# Design review: a minibinder for a Methanocella arvoryzae isomerase

The target was 1-(5-phosphoribosyl)-5-[(5-phosphoribosylamino)methylideneamino] imidazole-4-carboxamide isomerase from Methanocella arvoryzae.

Target sequence: MSFNVIPAIDLKGGKCVQLVQGVPGTEMVSIDDAVEVAAGWVGQGAKTLHIIDLDGAFSGSRKNAYIMEDIVSKFDVDVQVGGGIRDYETAKYLLSLGIDRVILGTAAIKNPDLVRQLADEFGSETVMVSLDSKQGEVVIEGWTESSGKTTNEMGKFFSEIGAGSILYTNVDVEGLLKGVNEDPVRSLVNSVTIPVIASGGVAKIDDLVKIKNTGAAGVVVGSALYKGLFTLREAIDKVS

Starting binder sequence: VSEKVEKYVNWFKDLFEKEPEAVLFDKPYSEEIKKILRSLSFEEMIDLFEELEDRGIFRSQSQEYQLHDLILDVLEERKQ

Computed backbone of the complex, before any changes:
Amino acid sequence: MSFNVIPAIDLKGGKCVQLVQGVPGTEMVSIDDAVEVAAGWVGQGAKTLHIIDLDGAFSGSRKNAYIMEDIVSKFDVDVQVGGGIRDYETAKYLLSLGIDRVILGTAAIKNPDLVRQLADEFGSETVMVSLDSKQGEVVIEGWTESSGKTTNEMGKFFSEIGAGSILYTNVDVEGLLKGVNEDPVRSLVNSVTIPVIASGGVAKIDDLVKIKNTGAAGVVVGSALYKGLFTLREAIDKVS
Amino acid sequence: VSEKVEKYVNWFKDLFEKEPEAVLFDKPYSEEIKKILRSLSFEEMIDLFEELEDRGIFRSQSQEYQLHDLILDVLEERKQ
Repeated sequence: MSFNVIPAIDLKGGKCVQLVQGVPGTEMVSIDDAVEVAAGWVGQGAKTLHIIDLDGAFSGSRKNAYIMEDIVSKFDVDVQVGGGIRDYETAKYLLSLGIDRVILGTAAIKNPDLVRQLADEFGSETVMVSLDSKQGEVVIEGWTESSGKTTNEMGKFFSEIGAGSILYTNVDVEGLLKGVNEDPVRSLVNSVTIPVIASGGVAKIDDLVKIKNTGAAGVVVGSALYKGLFTLREAIDKVS
Repeated sequence: VSEKVEKYVNWFKDLFEKEPEAVLFDKPYSEEIKKILRSLSFEEMIDLFEELEDRGIFRSQSQEYQLHDLILDVLEERKQ
């Protein structure tokens, strides 16, 4: 029903960080209380939080797990988590914390049986597949030129094997604040029956309207919110 | 950080200045990046990644995620 504006939280060492690459005077402040960052988004009307945790994948432990568990217990909000989730045990562990869905990128493409296994065991709604797209084709190391698979073909495939949703990222514009191209988002939405969430390039509120009009279920917003180009409340009000 | 880590921080800085939209999974980059990573210890790979974050060298979140993924590939190779 309603279009979901999903603020991103990148976790590092139990702190919220947001990358604003190479632009002087725009360094993102490391926020010492990531739970307070989450509270701020929820207080502005967020229904879903998009969390990226890269720390745990390197060490094999989830140093940020207590933060995510605290967020889940404190707020009536969906939490979706990504960041190097490559195996069943990691995905199962994250879901055991009360996380609503795990986001599988490269692992889903290289081992589709993982998607099927998680969906069968925990339900399709707990499994989101991330498709990073360049010019309509899925981008992964070792697959970019030889696979020939379009984003739409891969979206159909993952829907059929039990994924509950697709995260679509246009890597040409992601994090660059260059605006959005809604045509490939609309194409993917029309190719699948499961919800599509868009990510990348949002620089202004009108970009959100463009994505909503594709039929996507939502959009992940990062840099634009942390730079204060608009507030989350303004964004939600515009598209509600 | 070590002199080796600093060298490769500068390598990435130069890459992104010349090619700010580089997709690190594309073969010329992925092959060279994996060579770099294979020459580093585990701690050096993590130091490199963290320095690139802390200094704001990545031009997009996709580049950050792609390097993270390439590091995981190299770490998995070592366990085989």

Every structure and every effect on binding described here was computed, and none was measured in an experiment.

## Trial 1: I46E

I46E, in the binder's third helix, gave a large predicted gain. The starting design could not be placed reliably on the target, whereas this variant could, with Glu46 against target Phe58. Glutamate can rest its methylene groups on a ring while keeping its charge in water, though that contact alone hardly explained so large an effect. The variant became the parent.

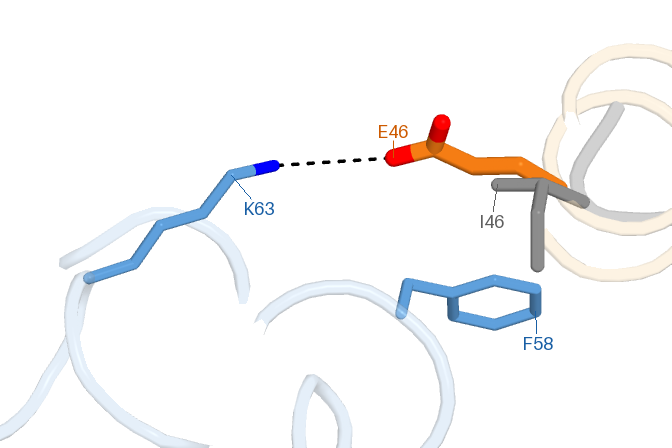
I46E beside target Phe58 and Lys63, with the old side chain in gray, the new one in orange and target residues in blue. In every panel, a dashed line is a polar contact in that particular model; some don't hold up in repeat predictions, and the text doesn't count them.

## Trial 2: M45V+H68D

M45V+H68D scored far below the parent and was dropped. Binder Met45, in helix 3, had only grazed target Phe58, but His68, in helix 4, had nestled against target Leu54, Gly56 and Ala57 and hydrogen-bonded to the Ala57 backbone. The variant had no dependable binding mode. Exchanging the well-fitted histidine for a short, charged side chain was the likelier cause, although neither replacement was tested alone.

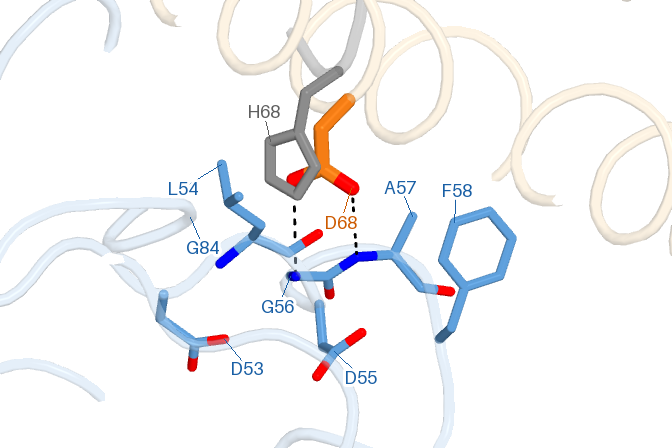
H68D with the target stretch from Asp53 to Phe58 and target Gly84.

## Trial 3: K27E

The loop replacement K27E made a poorer predicted binder. Binder Lys27 had lain against target Glu145; Glu27 met target Thr144 instead, and binder Ser30 lost contact with target Glu141. An acid placed near Glu145 may have shifted the loop through repulsion. Lysine was retained.

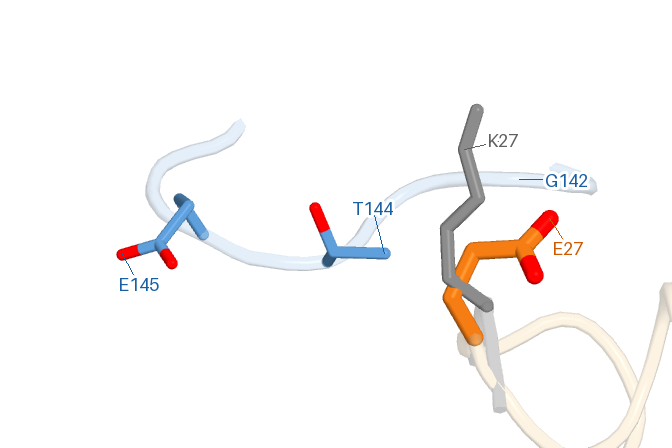
K27E near target Gly142, Thr144 and Glu145.

## Trial 4: S60Y+L72D

S60Y+L72D was predicted to destabilize the complex severely and was not kept. At binder loop position 60, tyrosine contacted target Leu176, as serine had. In helix 4, Leu72 had covered target Ala57, Gly84 and Arg86; aspartate formed a salt bridge with Arg86 but lost Gly84. The ion pair may have been poor compensation for leucine's nonpolar bulk, though the tyrosine could also have contributed.

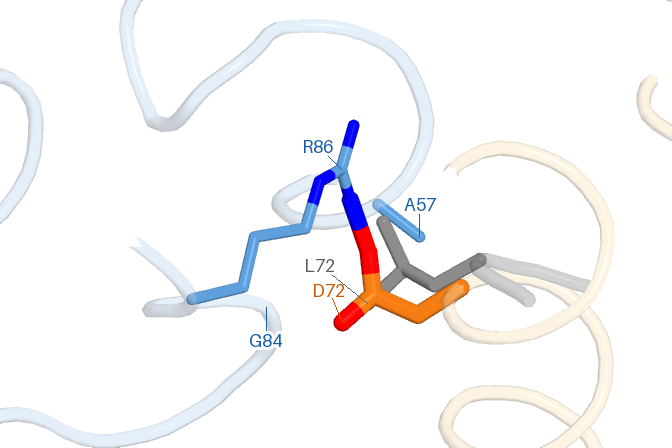
L72D with target Ala57, Gly84 and Arg86.

## Trial 5: K34V

K34V, in helix 2, brought a predicted loss. Binder Lys34 had formed a salt bridge with target Glu141, while the short, uncharged valine found no lasting partner. Nearby binder Ser30 also parted from Glu141, suggesting that the lysine helped hold this helix to the target loop. The parent stayed unchanged.

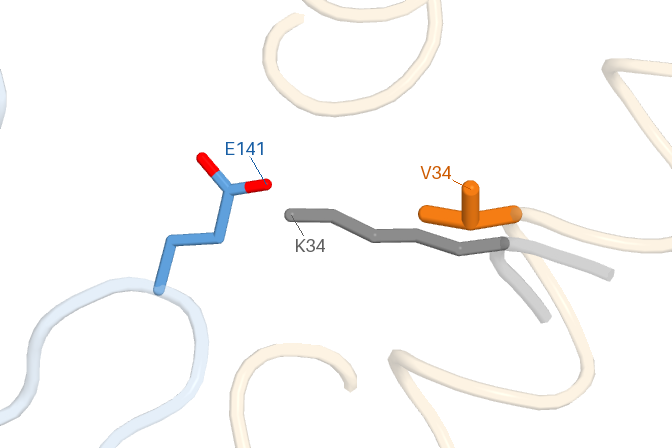
K34V opposite target Glu141.

## Trial 6: K27Y

K27Y was predicted to be neutral and was not adopted. Tyrosine lay against target Glu145, just as lysine had. Read alongside K27E, this suggested that the loop position did not require a positive charge, but suited a long or bulky side chain better than an acidic one.

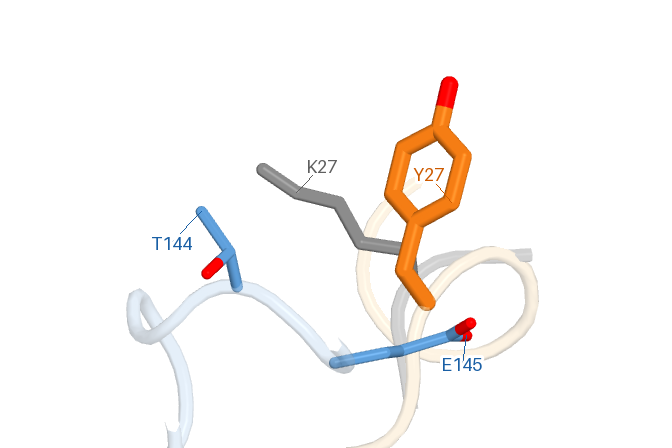
K27Y beside target Thr144 and Glu145.

## Trial 7: D73R

With D73R in helix 4, the design scored far below the parent. Binder Asp73 had made salt bridges with target Arg86 and Lys110, despite lying near target Glu141. The arginine variant could not be positioned with confidence, probably because reversing the charge turned those attractions into repulsion. Aspartate stayed.

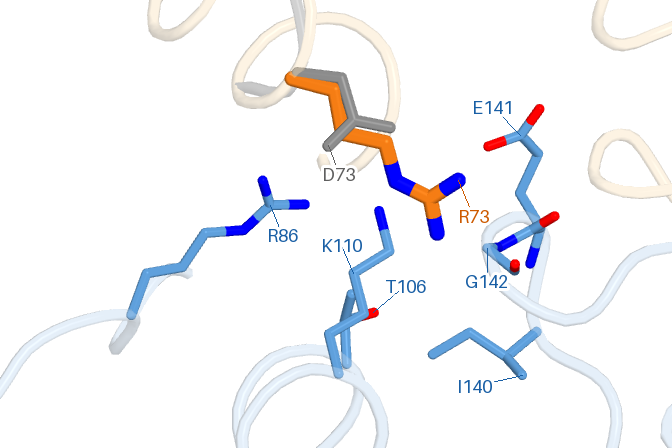
D73R, laid onto the parent's pose, among target Arg86, Thr106, Lys110 and Glu141.

## Trial 8: D26E

D26E was predicted to be beneficial. In the binder loop, Asp26 had only brushed target Glu145, whereas Glu26 rested against target Trp143. Its neighbors Phe25 and Lys27 also gained main-chain hydrogen bonds to the Trp143 backbone. The extra methylene apparently supplied the reach for the two loops to pair more closely. This variant, carrying I46E+D26E, became the parent.

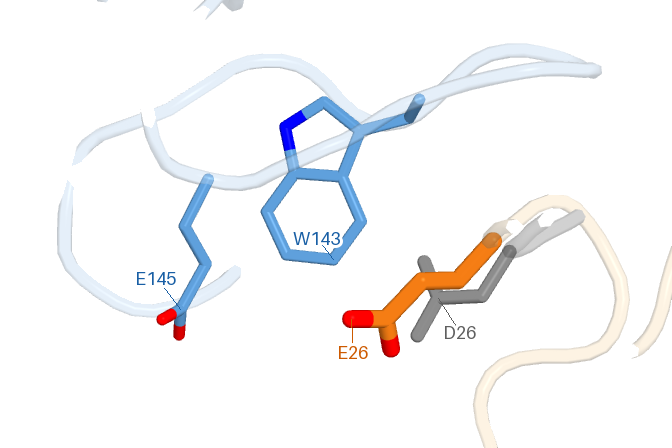
D26E with target Trp143 and Glu145.

## Trial 9: S60E

A large predicted loss followed S60E, which was discarded. Binder Ser60 had sat against target Leu176, but glutamate made only glancing contact with it and with target Leu19. Binder Gly56 and Phe58 lost their backbone pairing with target Thr26. A charged group probably fitted poorly beside these leucines and disturbed the binder loop.

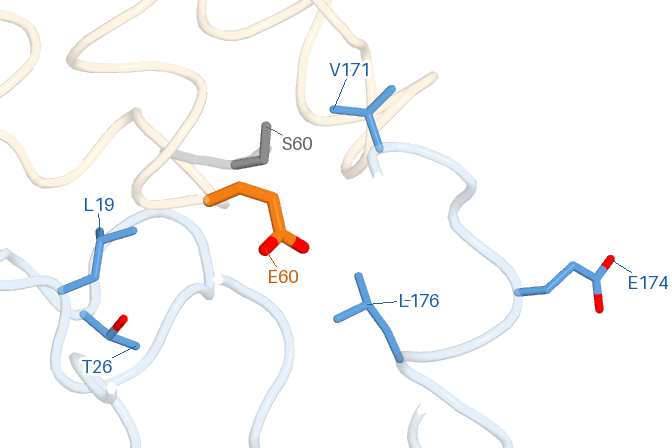
S60E among target Leu19, Thr26, Val171, Glu174 and Leu176.

## Trial 10: E26D+L72F

E26D+L72F produced a much poorer predicted binder, and the parent stood. Back at binder position 26, aspartate only skimmed target Lys134 and Thr144, and the loop's backbone bonds to target Trp143 disappeared. Binder Phe72 kept leucine's partners and added target Gly56. The reversal of trial 8 plausibly explained some of the loss, leaving phenylalanine's own effect unresolved.

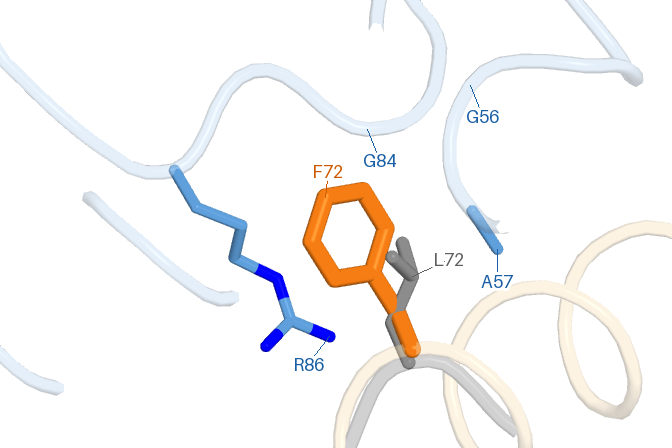
L72F with target Gly56, Ala57, Gly84 and Arg86.

## Trial 11: Y65Q+L72I

Y65Q+L72I, both in helix 4, was predicted to be strongly deleterious and was set aside. Binder Tyr65 had hydrogen-bonded to target Asp10 while fitting against target Ile52, Leu54 and Glu174. No reliable arrangement emerged for the variant. Glutamine lacks the ring that filled this site, and branched isoleucine may have fitted less well than leucine, but their effects could not be separated.

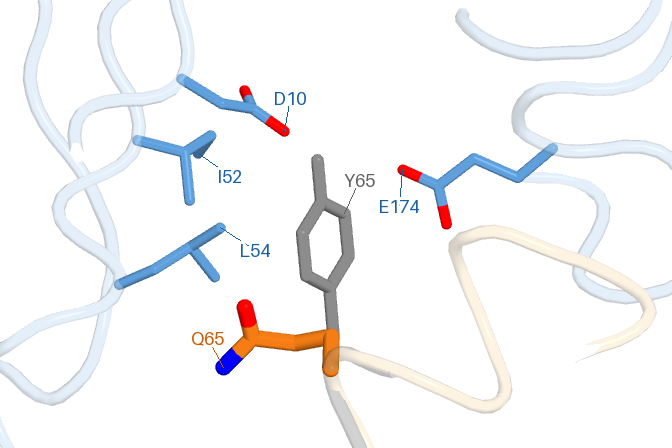
Y65Q, laid onto the parent's pose, with target Asp10, Ile52, Leu54 and Glu174.

## Trial 12: F25Y+E26R

The loop pair F25Y+E26R scored far below the parent and was not carried forward. The local contacts did not explain this: binder Tyr25 kept phenylalanine's interactions and added a hydrogen bond to target Thr106, while Arg26 stayed on target Trp143 and bonded to the target Thr144 backbone. Farther away, binder Gly56 and Phe58 lost their backbone pairing with target Thr26, so the binder may have shifted.

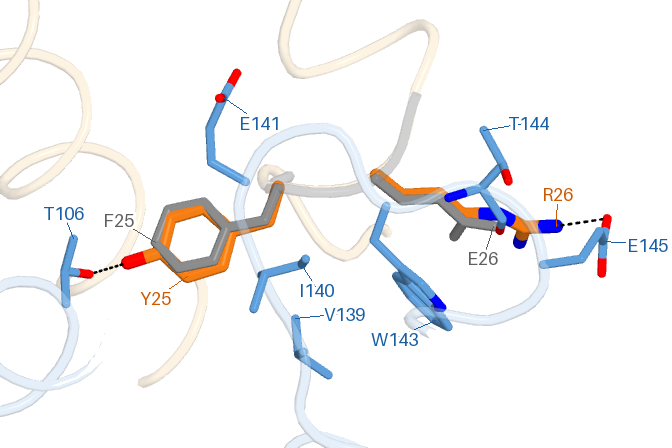
F25Y+E26R with target Thr106, Val139, Ile140, Glu141, Trp143 and Thr144.

## Trial 13: E26L

E26L was predicted to destabilize the complex greatly. Leucine scarcely reached target Trp143, and binder Phe25 left target Ile140 and Glu141 while gaining contact with target Lys134. The loop seemed to have slipped, suggesting that a hydrophobic side chain was not enough to engage the tryptophan. Glutamate was retained.

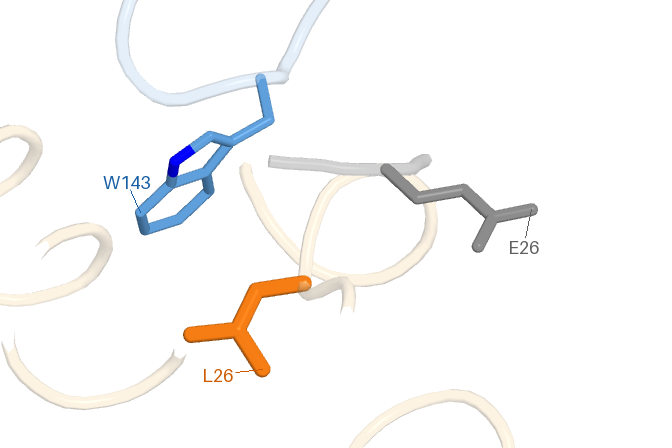
E26L beside target Trp143, with the parent binder laid onto the new pose.

## Trial 14: E53L+E64I

E53L+E64I yielded a better predicted binder and became the parent. In helix 3, Leu53 stayed against target Lys12 but gave up glutamate's salt bridge to it and the contact with target Met28. In helix 4, Ile64 kept target Leu54, lost target Leu19 and removed a negative charge from beside target Asp10. Binder Phe49 also gained contact with Leu54. Relief of repulsion and a more nonpolar patch may have outweighed the losses, though neither replacement could be credited alone.

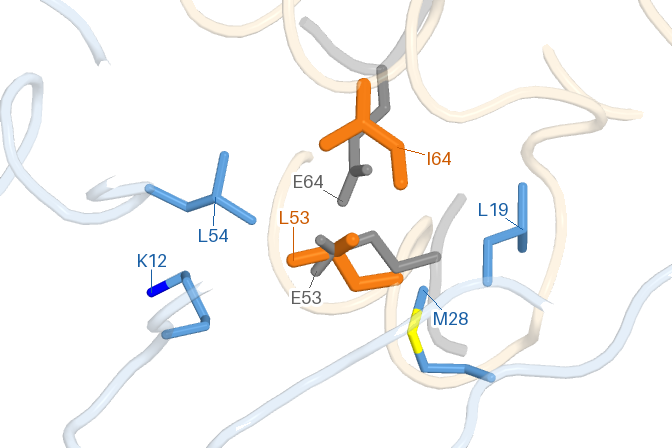
E53L+E64I with target Lys12, Leu19, Met28 and Leu54.

## Trial 15: F42E

F42E, in helix 3, scored about level with the parent and was not taken up. Binder Phe42 had leaned on target Phe58, whereas glutamate hydrogen-bonded to the side chain and backbone of target Ser59. The polar contacts apparently made up for the lost aromatic one.

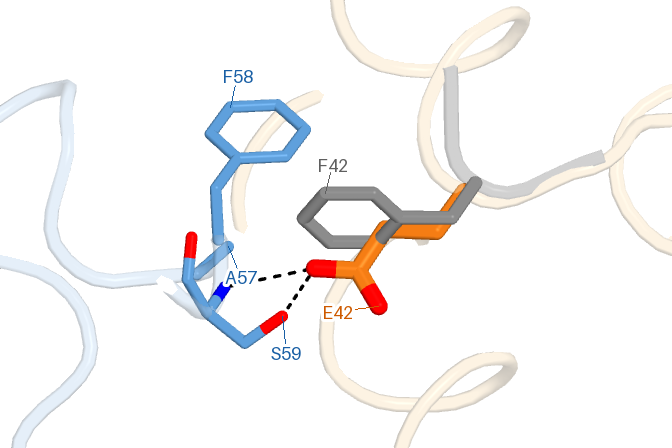
F42E near target Ala57, Phe58 and Ser59.

## Trial 16: E50D

E50D left predicted binding essentially unchanged, and the parent was kept. Binder Glu50, in helix 3, had both lain along target Lys12 and formed a salt bridge with it. The shorter aspartate preserved only the bridge, implying that charge mattered more than length here.

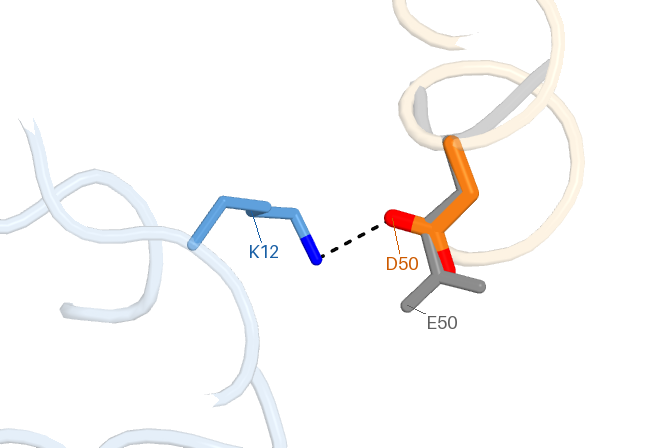
E50D opposite target Lys12.

## The final design and what the target favored

The best design was that of trial 14, which carried D26E+I46E+E53L+E64I and scored far above the start.

Final binder sequence: VSEKVEKYVNWFKDLFEKEPEAVLFEKPYSEEIKKILRSLSFEEMEDLFEELLDRGIFRSQSQIYQLHDLILDVLEERKQ

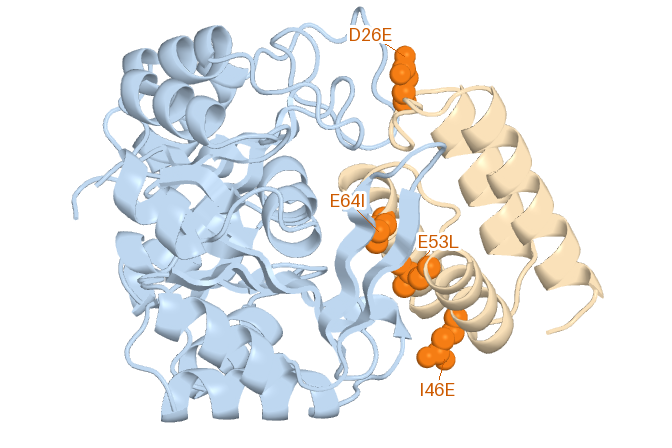
The whole final complex, with the target in pale blue, the binder in pale orange and side chains that differ from the start as orange spheres.

The predictions favored a binder whose fourth helix combined close fit with complementary charge. Aromatic Tyr65 joined target Asp10, Ile52 and Leu54, His68 bonded to the target backbone at Leu54 and Ala57, and Leu72 supplied nonpolar bulk. Binder Asp69, Asp73 and Glu76 surrounded target Arg86 with acids. The case for positions 65, 68 and 72 rested on contacts and paired replacements only.

Along the target loop from Val139 to Glu145, the models preferred binder Phe25 and Glu26, with backbone pairing to target Trp143, and a basic residue at binder position 34 facing target Glu141. In the final model, Glu26 also formed a salt bridge with target Lys134. Elsewhere they favored binder Glu46 beside target Phe58 and the nonpolar pair Leu53 and Ile64. There was latitude at binder positions 27 (lysine or tyrosine), 42 (phenylalanine or glutamate) and 50 (either acid).

The predictions argued against acids at binder positions 27 and 60, arginine at 73, valine at 34, and aspartate or leucine at 26. Added hydrogen bonds or salt bridges did not ensure a predicted gain, and the favored designs kept both the loop pairing and the core helix 4 contacts intact.